# A nanobody interface with a bacterial dehydratase

The target is 3-hydroxydecanoyl-[acyl-carrier-protein] dehydratase from Pseudomonadota, an enzyme of fatty acid synthesis. The binding site spans a helix, neighboring strands and their loops.

Target sequence: MLMFDRITHISEGGGASGKGEIIAELDIKPDLWFFNCHFETDPVMPGCLGLDAMWQLIGFHLGWLGGPGRGRALGSGEVKFSGQVTPDAKLLTYRIDLRRVIQRKLYMGIGDGRMDVDGKEIYHAKSLRVGLFTSTENF

Starting nanobody (VHH): QLQLVESGGGLVQAGGSLRLSCTASGSPDYMGWFRQGPGKEREFVAVIRWSGGSTYYVDSVKGRFTISRDNAKNTLYLQMNSLKSEDTAVYYCAAFSFSRGEFDIYWGKGTRVTVSS

Folding the sequences together gives this model.
Amino acid sequence: MLMFDRITHISEGGGASGKGEIIAELDIKPDLWFFNCHFETDPVMPGCLGLDAMWQLIGFHLGWLGGPGRGRALGSGEVKFSGQVTPDAKLLTYRIDLRRVIQRKLYMGIGDGRMDVDGKEIYHAKSLRVGLFTSTENF
Amino acid sequence: QLQLVESGGGLVQAGGSLRLSCTASGSPDYMGWFRQGPGKEREFVAVIRWSGGSTYYVDSVKGRFTISRDNAKNTLYLQMNSLKSEDTAVYYCAAFSFSRGEFDIYWGKGTRVTVSS
Repeated sequence: MLMFDRITHISEGGGASGKGEIIAELDIKPDLWFFNCHFETDPVMPGCLGLDAMWQLIGFHLGWLGGPGRGRALGSGEVKFSGQVTPDAKLLTYRIDLRRVIQRKLYMGIGDGRMDVDGKEIYHAKSLRVGLFTSTENF
Repeated sequence: QLQLVESGGGLVQAGGSLRLSCTASGSPDYMGWFRQGPGKEREFVAVIRWSGGSTYYVDSVKGRFTISRDNAKNTLYLQMNSLKSEDTAVYYCAAFSFSRGEFDIYWGKGTRVTVSS
């Protein structure tokens, strides 16, 4: 399930480390699928979907650099929440700063991510790791 | 396995126009165009969200290139107007499909565009 509506910025040399940046947005609507299933009486976006979005964005960046194949989220380091996303929010903004990109037979990206709801940071994750694999034999 | 087939490349004079096409064997989440000029690294040109149609362009092509899609034909387009010699490149179609914890990135073989002065 794709967790972002649009890319607003992407670069190879940008971001805090100068090793790449991607920024994306998700419009919040009360009828988004996850509000109905998590939970009807107290709808909030599950925190794991924010992490999924951040991994998707690193994967997108690796493909944007020319990487082919199938990608896997490989993990994350520290993850911190400081707020919730409810149906009355308007906009999520994801920002990924790449810290390391490997472009050999295996593409791998390691970066830090943050998610803002209506301009306020509520979630960050460090050392998000994503790899691209060009052969199904490796699985 | 998503397959991408580009077409529409060719020789065109500066100031001219050309339309590239890319037919996909399925429906990805995003599709885009990339290019690689002589002696240069591959660079991003434009991307479109397959559902909803939001777009993003590199600054050097804004106002000159238009990315679009025809969902019924599973075809991505790049309309290139006001072509410049620096637009000479092999143009690649790319597709991105996402699921939980997994995603796929596909590339076409490319189509060559040469802009003569």

All structures and binding effects described here come from computation rather than experiment. Numbering runs sequentially along each chain, not by an antibody scheme, and residues belong to the binder unless marked as the target's. Each variant is built on and compared with the baseline, the best design so far.

## The framework face and the binding loops

Q: What does Y to Q at position 56 do?

A: It is computed to be unfavorable. Y56 lies against target strand residues T8, H9 and I10, whereas glutamine contacts target D5 and R6. Y30 also loses contacts. The broad ring probably covers this strand better than a flexible amide, and it stays.

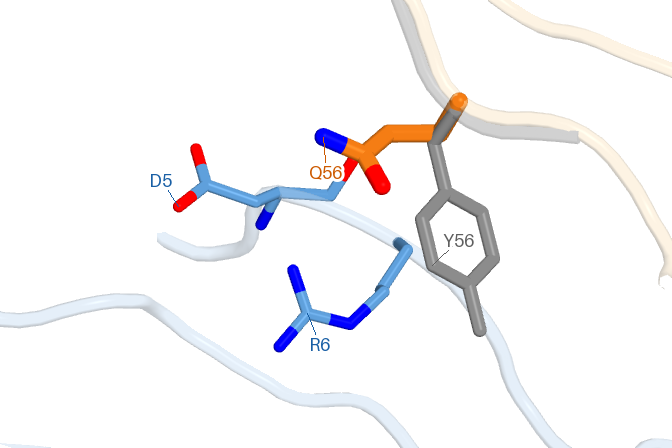
Y to Q at position 56 near target D5 and R6, with the old binder overlaid on the new pose (old side chain gray, new orange, target blue). Only one of the repeated predictions is pictured each time, with dashes for its possible hydrogen bonds; only those that persist from model to model count as bonds in the text.

Q: What follows from V to I at position 47 with G to I at position 101?

A: The pair is computed to be neutral and is not kept. Either residue at position 47 touches target F60. I101 retains the backbone hydrogen bond to target A73 and reaches target W55, without evident net benefit.

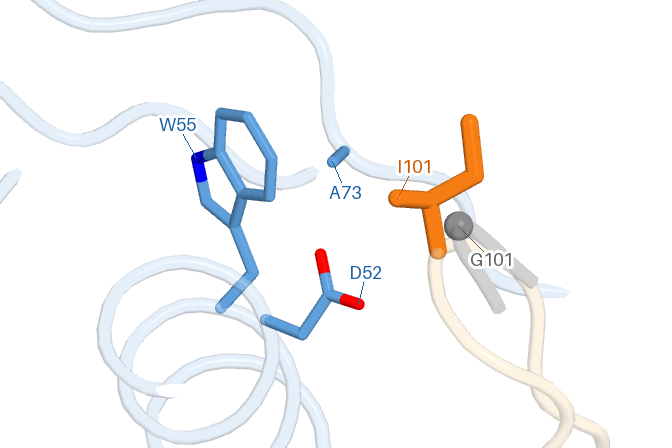
G to I at position 101, with target D52, W55 and A73.

Q: How does F to W at position 96 fare?

A: This substitution is computed to be strongly favorable and enters the baseline. Phenylalanine rests on target helix residues F60 and G63. Tryptophan keeps both, extends to target W64 and hydrogen-bonds to the backbone of target F60. Its larger ring and NH donor plausibly explain the gain.

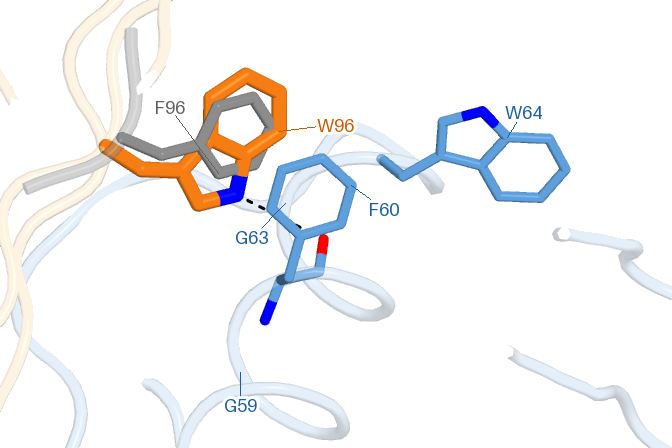
F to W at position 96, with target G59, F60, G63 and W64.

Q: What about R to I at position 100?

A: The effect is computed to be neutral, so the baseline stands. R100 has no stable partner in this baseline, which suggests little to lose. Isoleucine touches target D52, while E102 gives up a salt bridge to target R70.

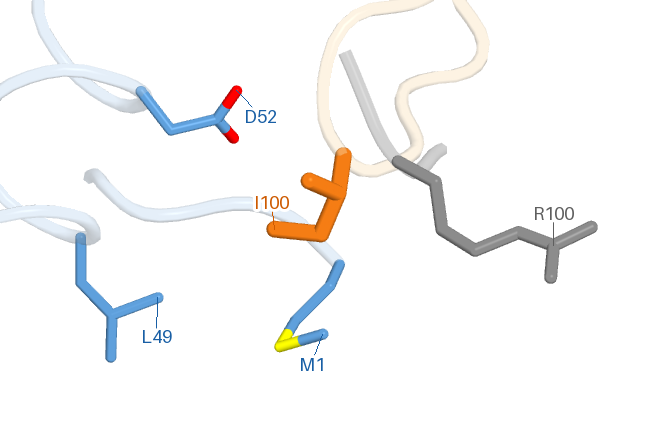
R to I at position 100, with target M1, L49 and D52.

Q: What happens with D to W at position 29 and S to Y at position 54?

A: Together they are computed to be strongly unfavorable. W29 still touches target L2. Y54 lies against target D5 and R6 but lacks serine's hydrogen bond to the target D5 backbone. Farther away, F98 leaves target F60 and G101 loses its backbone bond, so the added bulk may shift the binder.

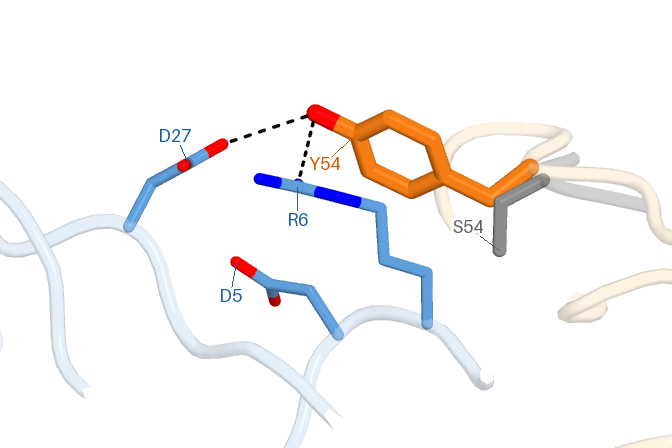
S to Y at position 54, with target D5, R6 and D27.

## Around the target helix

Q: How does R to F at position 49 combine with W to L at position 96?

A: The variant is computed to be strongly unfavorable. In the baseline, R49 touches target L2 and D5 and bonds to the target F4 backbone, while W96 sits on the helix. The variant cannot be placed reliably on the target, so its contacts are unknown, and neither substitution can be blamed alone.

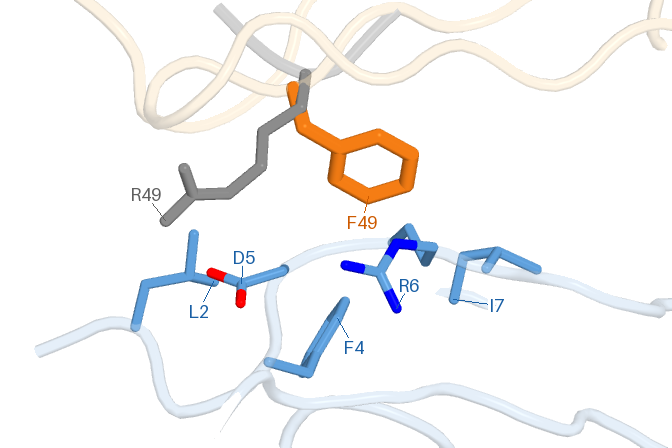
R to F at position 49, with target L2, F4, D5, R6 and I7.

Q: What is the effect of F to E at position 103?

A: It is computed to be strongly unfavorable. F103 fits among target G59, G71, V130 and L132. Glutamate keeps the glycine contacts and adds a hydrogen bond to the target F60 backbone, but loses target V130 and L132. Placing a charge in this nonpolar patch is probably costly.

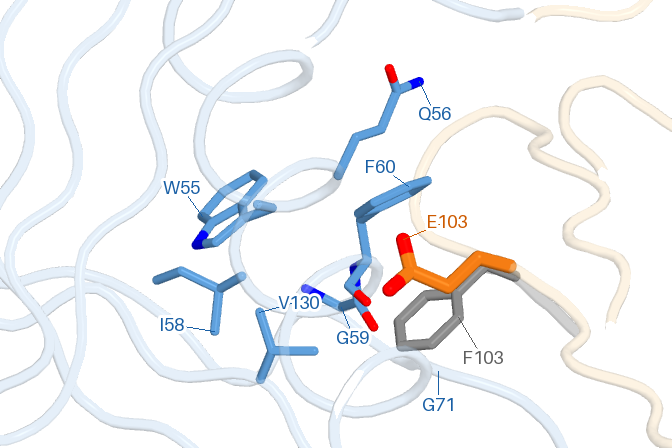
F to E at position 103, with target G59, F60, G71 and V130.

Q: And G to N at position 101?

A: Computed to be neutral, this substitution is left behind. Both residues make the backbone hydrogen bond to target A73. That bond needs no particular side chain, which may also explain the earlier tolerance of isoleucine.

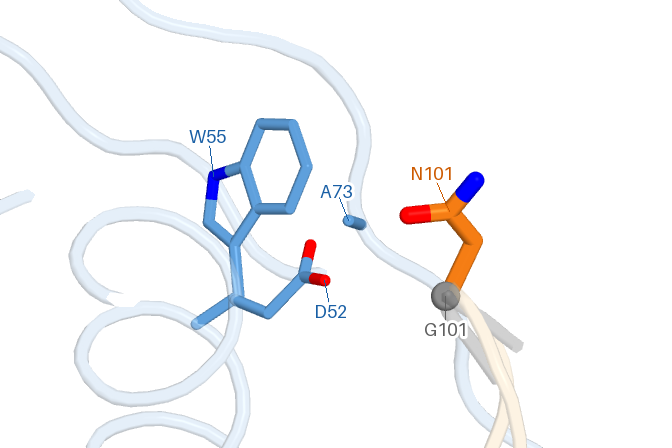
G to N at position 101, with target D52, W55 and A73.

Q: What does F to M at position 98 bring?

A: The change is computed to be strongly unfavorable. Methionine retains target L2, Q56 and F60, adding target F4 and a backbone bond to target M1. These contacts do not explain the result, though the shape and rigidity of the phenyl ring may matter.

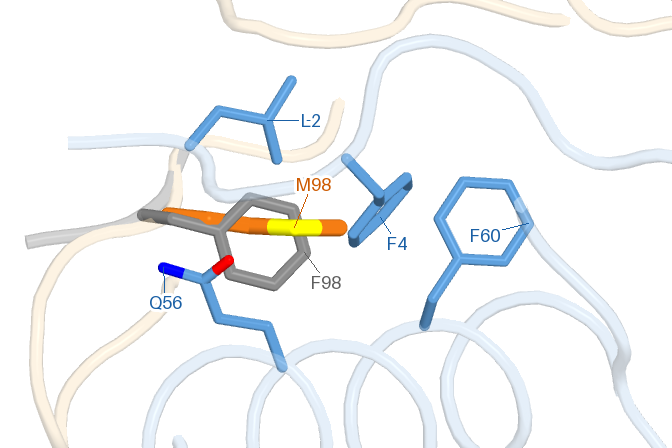
F to M at position 98, with target L2, F4, Q56 and F60.

Q: How does V to W at position 47 compare?

A: It is computed to be strongly unfavorable. Tryptophan keeps valine's contact with target F60 and reaches target I7. However, Y30 and S54 lose their bonds to the target D5 backbone, and R49 leaves target L2. The large ring seems to displace its neighbors.

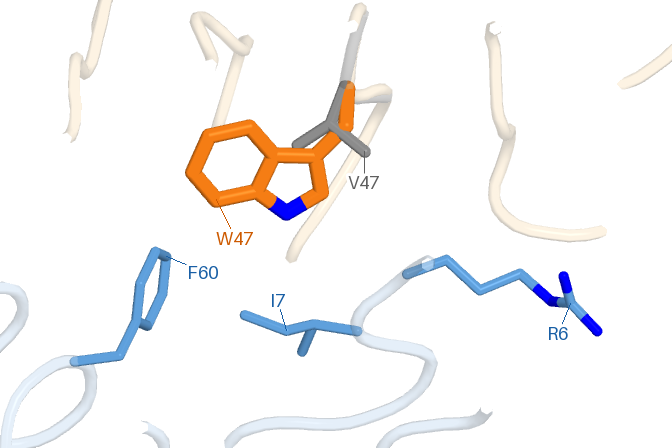
V to W at position 47 near target R6, I7 and F60, with the old binder overlaid on the new pose.

## Along the binder's CDR3 loop

Q: What results from I to H at position 105?

A: Histidine is computed to be strongly unfavorable. I105 contacts target G63, G67, P68 and L132. H105 packs against only target G63, although it hydrogen-bonds to the target G67 backbone, a bond that W107 loses. A polar ring appears to suit this nonpolar surface poorly.

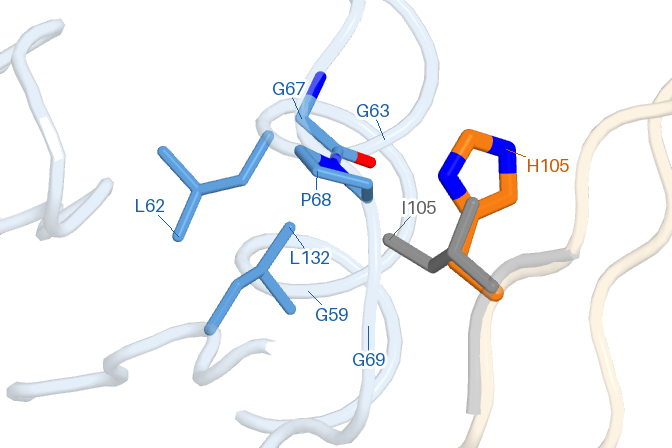
I to H at position 105, with target G63, G67, P68 and L132.

Q: Where does W to M at position 96 lead?

A: This variant is computed to be unfavorable. Methionine still touches target F60 but gives up the hydrogen bond and the contacts with target G63 and W64. A slender chain apparently cannot span the helix as tryptophan does.

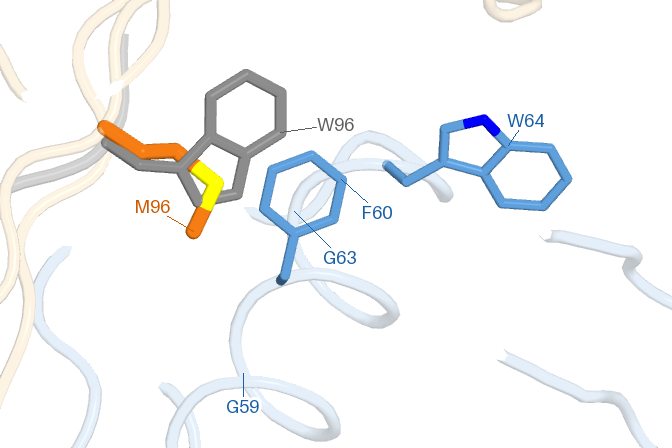
W to M at position 96, with target G59, F60, G63 and W64.

Q: What about F to W at position 98 with I to F at position 105?

A: The combination is computed to be strongly unfavorable. W98 keeps the same partners, while F105 trades target G67 and P68 for target G59. F103 loses target L132, and G101 and W107 lose hydrogen bonds to the target backbone. Crowding is plausible, but either substitution could be responsible.

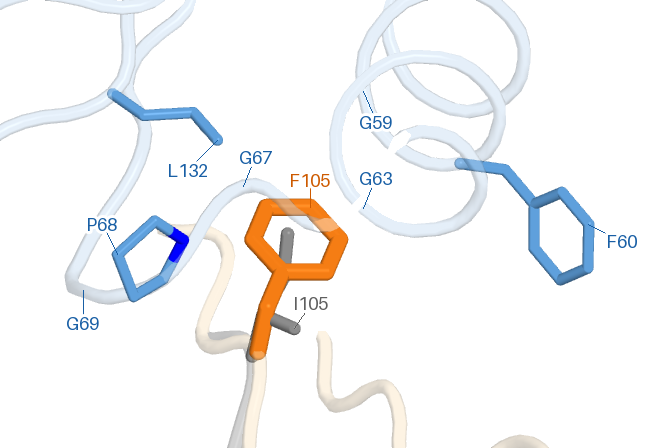
I to F at position 105, with target G59, G63, G67, P68 and L132.

Q: How do G to S at position 101 and F to Y at position 103 fare?

A: They are computed to be strongly unfavorable. S101 loses the bond to target A73 and only grazes target G71 and R72. Y103 leaves target G59 and L132 for target W55, Q56 and R72. Its hydroxyl may force the ring to move, though serine's role cannot be separated.

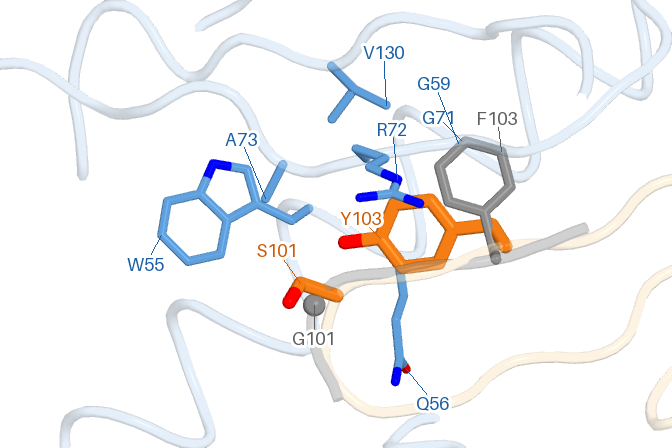
G to S at position 101 and F to Y at position 103, with target W55, Q56, G71, R72 and A73.

## The flanking strands and loops

Q: What happens with Y to V at both positions 30 and 56?

A: The pair is computed to be strongly unfavorable. V30 keeps target F60 but loses target L2, F4 and the bond to the target D5 backbone. V56 touches target I7 instead of target T8, H9 and I10. Valine is probably too short to replace one or both rings.

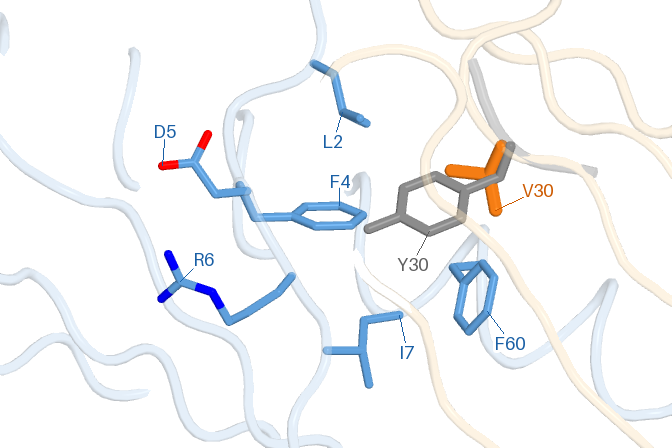
Y to V at position 30, with target L2, F4, D5 and F60.

Q: What follows from S to R at position 99 with I to V at position 105?

A: This variant is computed to be favorable, and both substitutions join the baseline. S99 only brushes target M1, whereas R99 sits near the likewise positive target R70. V105 preserves isoleucine's contacts, including the backbone bond to target G69. E102 loses its salt bridge to target R70. The contacts do not explain the gain, and neither substitution earns sole credit.

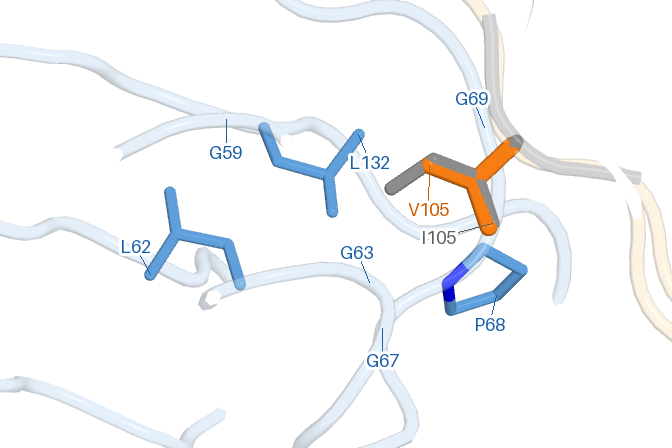
I to V at position 105, with target G63, G67, P68, G69 and L132.

Q: What do Y to I at position 56 and D to Q at position 104 do?

A: They are computed to be strongly unfavorable and are not kept. I56 touches target I7 and I10 but loses target T8 and H9. Uncharged Q104 still lies against target R70, without aspartate's salt bridge. R49 and S54 also lose bonds to the target backbone. Any of these losses could contribute.

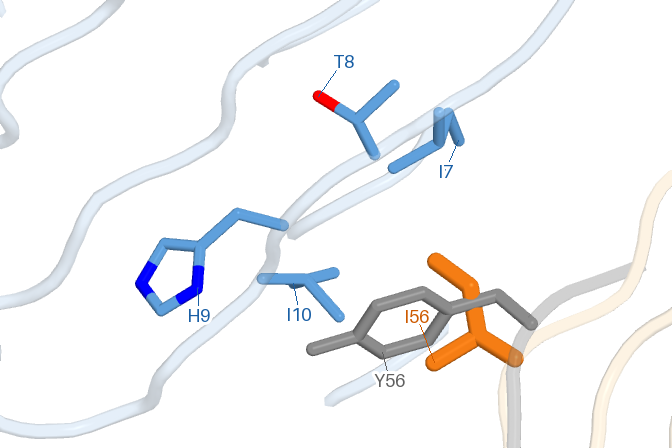
Y to I at position 56, with target I7, T8, H9 and I10.

## The whole interface

The best design carries F to W at position 96, S to R at position 99 and I to V at position 105. Its predicted binding is far more favorable than that of the start.

Final sequence: QLQLVESGGGLVQAGGSLRLSCTASGSPDYMGWFRQGPGKEREFVAVIRWSGGSTYYVDSVKGRFTISRDNAKNTLYLQMNSLKSEDTAVYYCAAWSFRRGEFDVYWGKGTRVTVSS

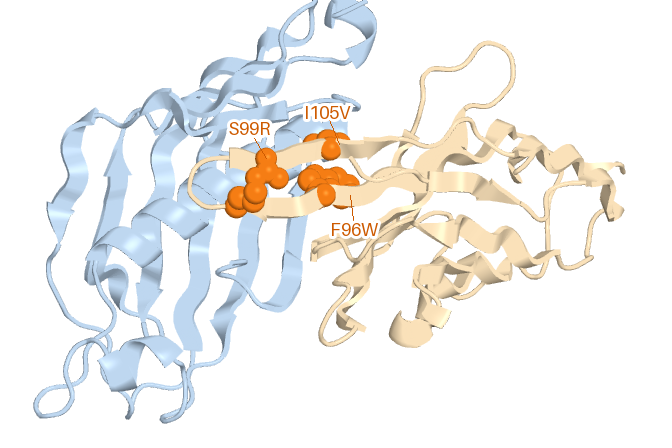
The final complex, with the target pale blue, the binder pale orange and the side chains that differ from the start as orange spheres.

The predictions favor closely fitted nonpolar side chains around the target helix: tryptophan at position 96, phenylalanine at 98 and 103, and compact branched residues at 47 and 105. On the flanks they favor Y56 against the target strand. Support for keeping Y30, R49, S54 and the salt-bridging D104 comes only from paired substitutions, as does support for R99 and for valine over isoleucine at 105.

Positions 100 and 101 appear more tolerant where the backbone bond to target A73 survives. The predictions argue against a negative charge at 103, a polar ring at 105, methionine at 96 or 98, and added bulk that disturbs neighboring hydrogen bonds to the target backbone.